# A minibinder against an SCP-2 family protein

The starting design is a helical minibinder of 77 residues, directed at an SCP-2 sterol transfer family protein from Lentzea atacamensis. All structures and effects described here come from prediction rather than measurement, and real binding may differ.

Target sequence: MTVYALTPSGQELEPALLALGRWGARQLGDPQPGDHVSVEGVTLNLRAAFQPQEAAGVTASWEIHARDFVLHAVLTDGKLETGVGPHPDKPDLVITANLADDELASYRAIVRAAKSGRVDVSGRRKLLDTFLRVFTVPAA

Starting binder sequence: SFLYIYVEIFSGFNDEVIIQAAFGLYGLLSNFDFDITDEEERELKKLTKELIYSDNEEDREKSIEKLRKRLKEVFMN

The binder's second helix lies across the target's helices, setting Val17 against target Glu14 and Leu17, Gln20 against target Leu18 and Ala48, and Phe23 over target Gly21 and Gly24. Binder Phe13, in the preceding loop, also meets target Leu17. From the third helix, Lys49 and Tyr53 reach a target loop around Asp35. Each step mutates the parent sequence, meaning the best design so far.

## The central helix and the end of the first helix

With binder phenylalanine 23 changed to isoleucine, predicted binding is greatly improved. Isoleucine keeps the contacts with target Gly21, Gly24, Ala25 and Leu28 and gives up Asn45. Elsewhere, binder Tyr6 settles on target Leu17 and Leu20, and binder Asp15 on target Leu44, while binder Ile9 and Ile19 lose contacts. Glycines leave the target's backbone exposed, and a smaller hydrophobic group may let the helices seat better there. Ile23 enters the parent sequence.

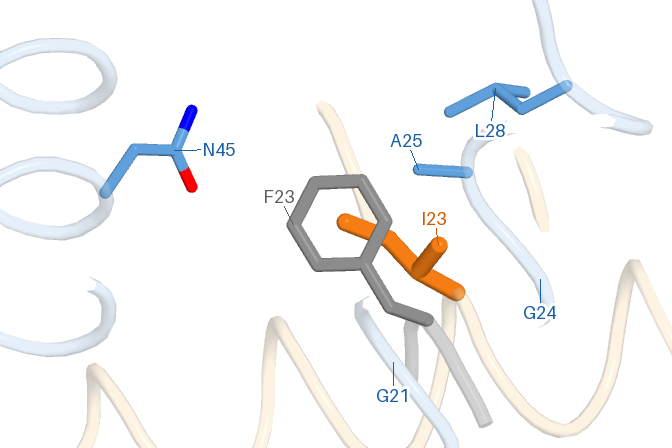
Phenylalanine 23 (gray) to isoleucine (orange), with target Gly21, Gly24, Ala25, Leu28 and Asn45 in blue. Here and below, any dashes link polar atoms that lie close in one sampled model; the description keeps to bonds found in a majority of the models.

Given glycine 12 to methionine, the variant is expected to fall short of the parent sequence. The glycine, at the end of the first helix, only grazes target Tyr4 and Leu6. Methionine rests against Leu6, but binder Tyr6 and Asp15 lose their contacts, suggesting that its bulk disturbs the fit nearby.

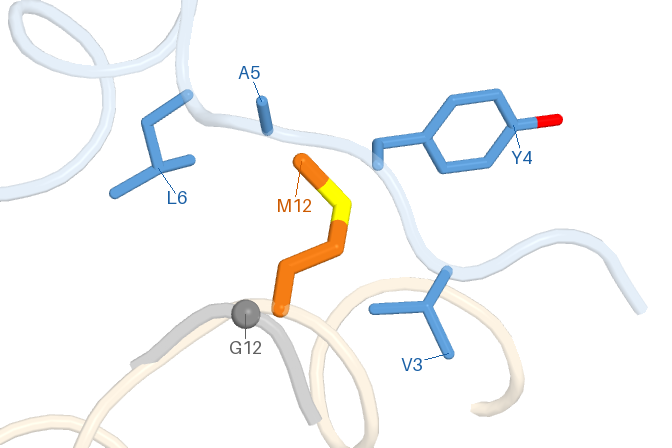
Glycine 12 to methionine, beside target Val3, Tyr4, Ala5 and Leu6.

For glycine 12 to glutamine, the computed outcome is strongly negative for binding. Glutamine engages target Tyr4 and Leu6 no more than glycine does, and binder Tyr6 and Asp15 again disengage. A long side chain seems awkward here, whether polar or hydrophobic, and Gly12 stays.

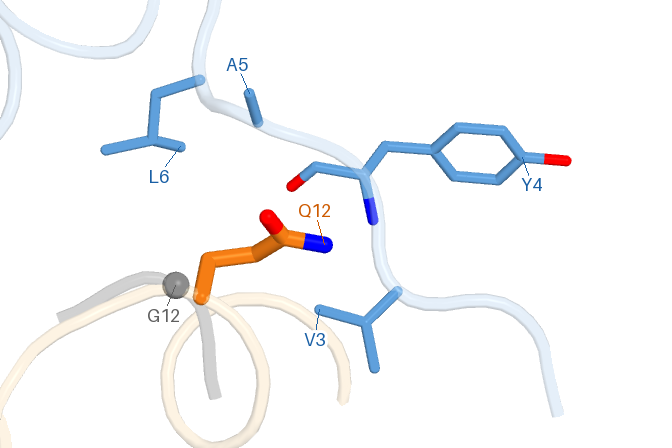
Glycine 12 to glutamine, near target Tyr4 and Leu6.

If glutamate 16 to threonine and tyrosine 26 to tryptophan are introduced together, the target is predicted to find the binder an essentially unchanged partner. Threonine still touches target Arg47 and Ala48, but lacks glutamate's salt bridge to Arg47 and its contact with Leu44. Tryptophan covers target Gln27 and Leu28 as tyrosine does. The mutations may each be neutral or may cancel, and neither is kept.

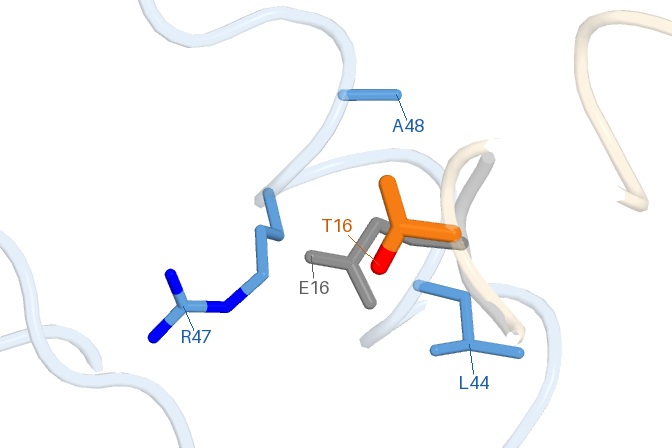
Glutamate 16 to threonine, with target Leu44, Arg47 and Ala48.

Binder glycine 24 to tryptophan likely makes a far looser binder, according to the prediction. This glycine faces target Leu20, Gly21, Trp23 and Gly24, brushing them lightly. The variant cannot be placed reliably on the target, so its contacts are unknown, but an indole ring plausibly finds no room between the helices.

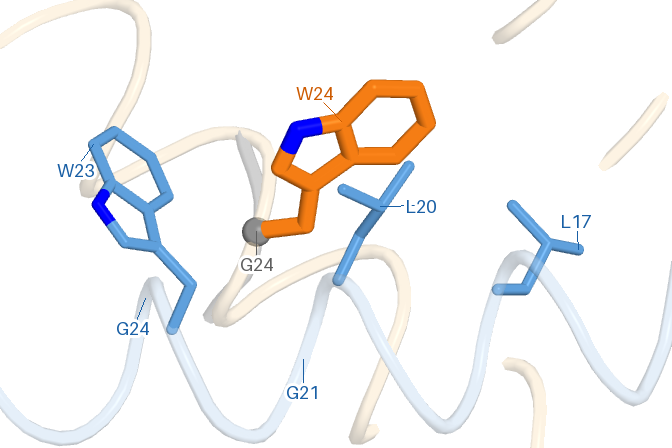
Binder glycine 24 to tryptophan, with target Leu17, Leu20, Gly21, Trp23 and Gly24.

Modelled binding is severely impaired by tyrosine 26 to histidine. Tyrosine spans target Gln27 and Leu28, whereas histidine reaches only Leu28. Binder Ser54 gains a backbone hydrogen bond to target Ser38, but binder Tyr6 loses its packing. The smaller, more polar ring probably covers this patch less well.

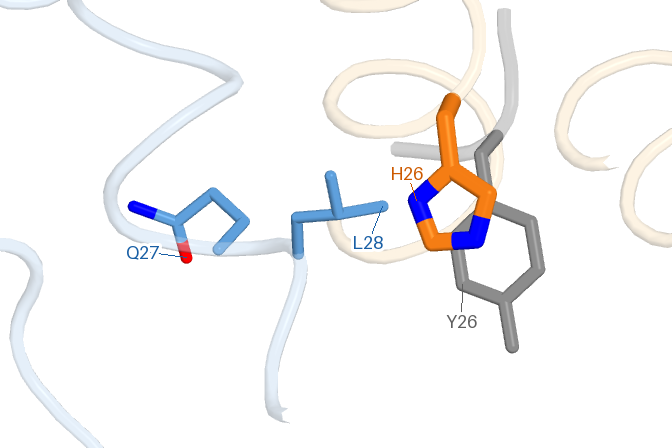
Tyrosine 26 to histidine, beside target Gln27 and Leu28.

With glutamine 20 changed to asparagine, the variant is expected to bind much less well than the parent sequence. Glutamine lies against target Leu18 and Ala48 and hydrogen bonds to Asn45. Asparagine, one methylene shorter, touches target Leu18 and Gly21 and makes no such bond. Since both carry an amide, reach appears to be what matters.

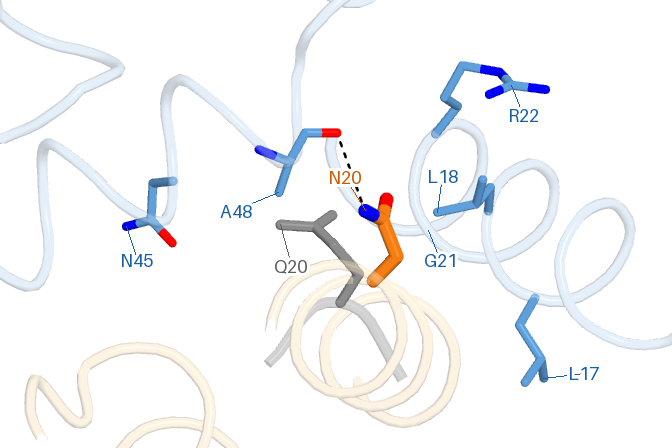
Glutamine 20 to asparagine, among target Leu18, Gly21, Asn45 and Ala48.

## The third helix and the target's loop

The computed effect of tyrosine 26 to aspartate with lysine 49 to arginine is strongly unfavorable for binding. Aspartate scarcely reaches target Leu28 and leaves Gln27. Arginine preserves lysine's salt bridge to target Asp35 but trades target Leu28 for Gln32. Both mutations thus uncover the same leucine, a plausible cost, though their shares cannot be separated.

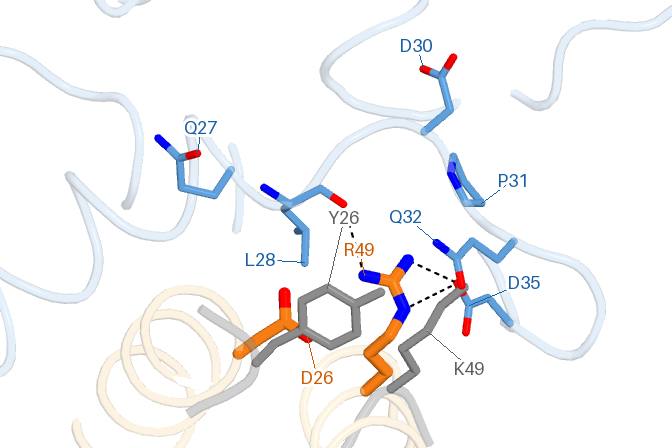
Tyrosine 26 to aspartate and lysine 49 to arginine, with target Gln27, Leu28, Gln32 and Asp35.

If tyrosine 53 is changed to lysine, the target is expected to find the binder a much looser partner. The ring rests on target Pro31, Asp35 and His36, whereas lysine meets target Leu44 and the whole binder shifts. The broad aromatic face may fix the binder against the loop in a way that a flexible, charged chain cannot. The parent sequence still carries Ile23 as its only mutation.

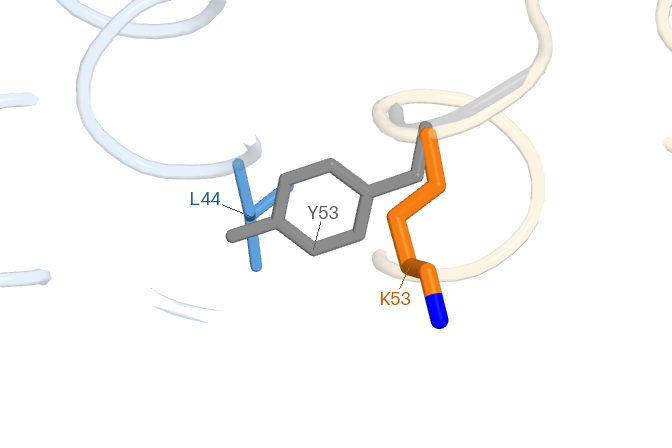
Tyrosine 53 to lysine near target Leu44, with the old binder superimposed on the new pose.

## Polar positions along the central helix

Glutamine 20 to glutamate, together with serine 30 to alanine, is predicted to make a far looser binder. Glutamate keeps the contacts with target Leu18 and Ala48 but not the hydrogen bond to Asn45, and alanine loses serine's contact with target Gln27. A carboxylate cannot donate a hydrogen bond and is costly to bury, which may explain the result, although the alanine may also contribute.

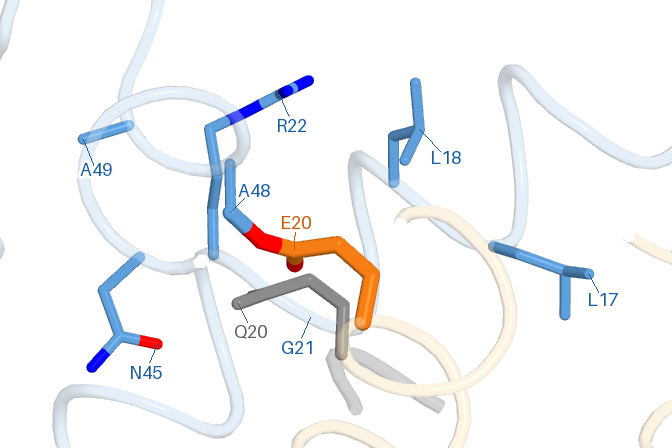
Glutamine 20 to glutamate, among target Leu18, Asn45 and Ala48.

Predicted binding is improved by glutamate 16 to tyrosine. The salt bridge to target Arg47 disappears, but tyrosine keeps the packing against target Leu44, Arg47 and Ala48 and adds a hydrogen bond to target Glu14. A ring tipped with a hydroxyl seems to suit this mixed surface, covering its nonpolar parts while reaching a polar partner. Tyr16 joins the parent sequence.

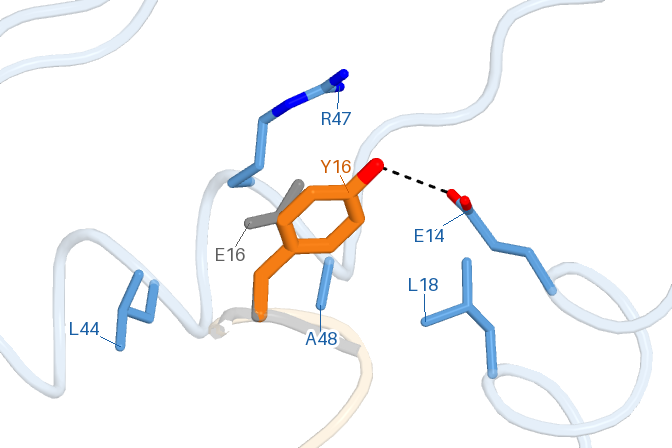
Glutamate 16 to tyrosine, with target Glu14, Leu44, Arg47 and Ala48.

## The flanks of the interface and the helix between them

Given binder leucine 28 to alanine, the variant is expected to roughly equal the parent sequence. Leucine leans on target Trp23, which alanine hardly reaches. That contact apparently contributes little, and the parent sequence is retained.

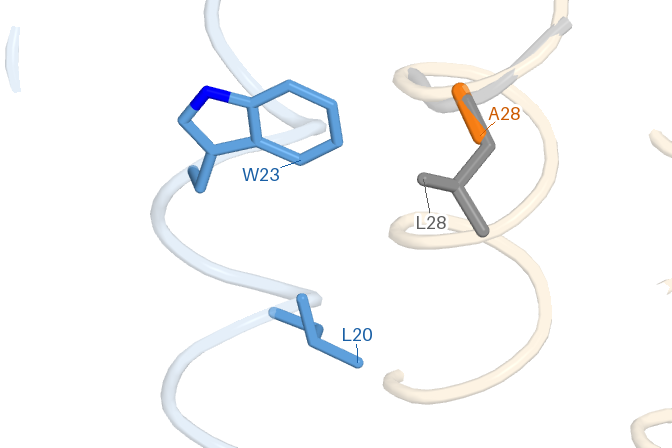
Binder leucine 28 to alanine, beside target Leu20 and Trp23.

For asparagine 14 to proline with leucine 28 to methionine, the computed outcome is positive for binding. Binder position 14 has no lasting target contact before or after, and methionine lies on target Trp23 as leucine does. Binder Tyr16 gains a hydrogen bond to target Arg47. Proline may stiffen the loop leading into the central helix, or methionine may adapt better to the indole, but this step isolates neither. Both are carried forward.

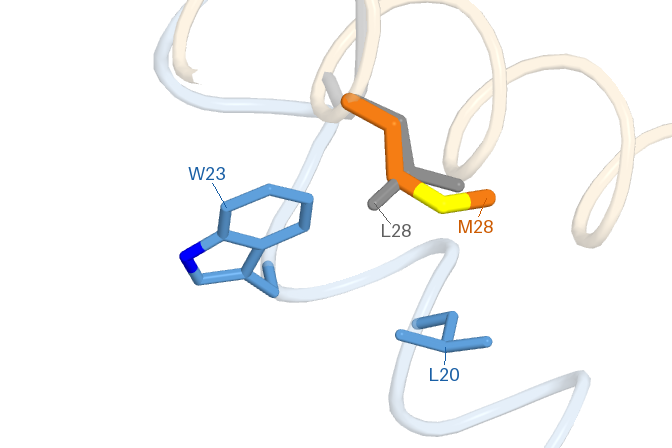
Binder leucine 28 to methionine, beside target Leu20 and Trp23.

If glycine 12 to alanine and phenylalanine 32 to isoleucine are built in, the binder is modelled as about as tight a partner as before. Alanine makes fuller contact with target Leu6, and binder Glu8 meets target Tyr4, while isoleucine loses phenylalanine's hold on target Trp23. Gain and loss may balance, or both may be minor. The pair is not adopted.

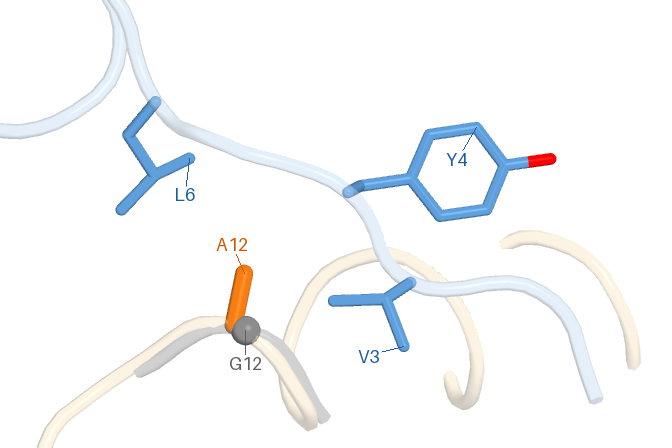
Glycine 12 to alanine, near target Val3, Tyr4 and Leu6.

Glycine 12 to serine is predicted to make the binder neither tighter nor looser. Glycine skims target Val3 and Leu6, and serine forms no persistent contact. Set beside methionine and glutamine, this suggests that the position tolerates small residues. Gly12 remains.

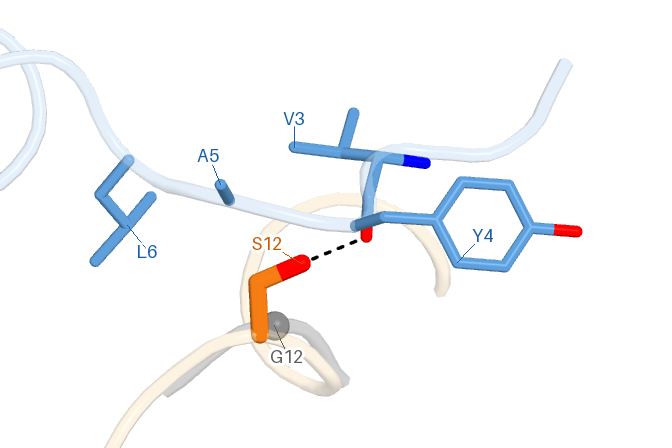
Glycine 12 to serine, near target Val3, Tyr4, Ala5 and Leu6.

Under glutamine 20 to threonine and methionine 28 back to leucine, predicted binding is impaired. Threonine touches target Leu18 and Gly21 but loses Ala48 and the hydrogen bond to Asn45. The leucine contacts target Leu20 as well as Trp23, and binder Tyr16 loses its hydrogen bond to target Arg47. The resemblance to the Asn20 variant points toward threonine as a cause, without excluding the leucine. Neither mutation is kept.

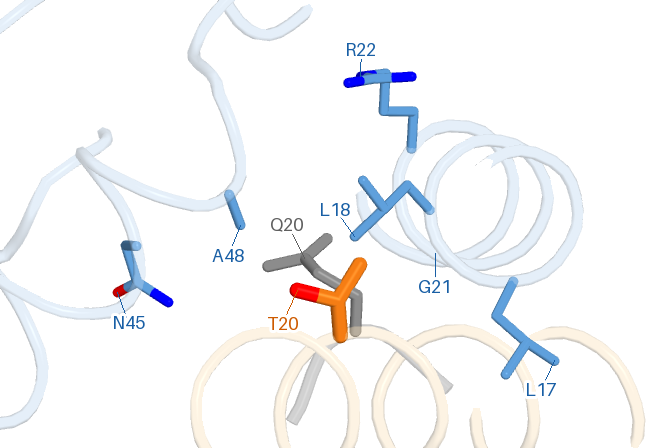
Glutamine 20 to threonine, among target Leu18, Gly21, Asn45 and Ala48.

## The interface as a whole

The best design carries Pro14, Tyr16, Ile23 and Met28. It is predicted to bind far better than the starting design, and its interface is modelled with confidence.

Final binder sequence: SFLYIYVEIFSGFPDYVIIQAAIGLYGMLSNFDFDITDEEERELKKLTKELIYSDNEEDREKSIEKLRKRLKEVFMN

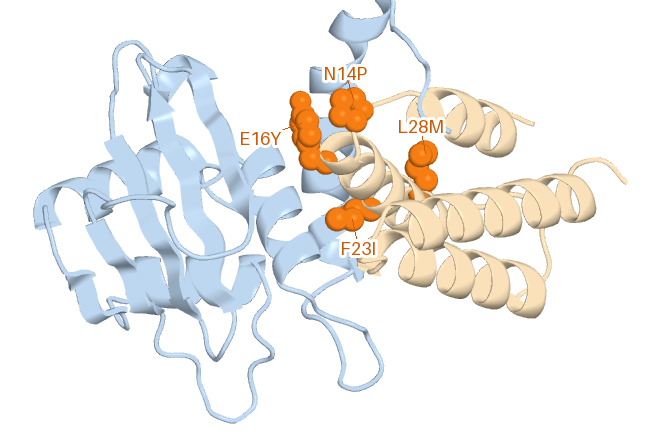
The final complex, with the target pale blue, the binder pale orange and side chains that differ from the start as orange spheres.

The predictions favor a central helix that fits closely against the target's glycine-bearing face, with a compact hydrophobic residue at binder position 23 and glycine retained at 24. They favor glutamine at 20, long enough to bond to target Asn45, and tyrosine at 16, which combines packing with hydrogen bonds to target Glu14 and Arg47. Large aromatic rings suit binder position 26, over target Gln27 and Leu28, and position 53, against the target loop where binder Lys49 pairs with Asp35. Binder Pro14 and Met28 are favored as a pair, and binder Tyr6 and Phe13 cover the leucine patch around target Leu17.

The changes to avoid, on these predictions, are long side chains at binder position 12, great bulk at 24, shorter or possibly charged residues at 20, smaller polar residues at 26, and lysine in place of the ring at 53.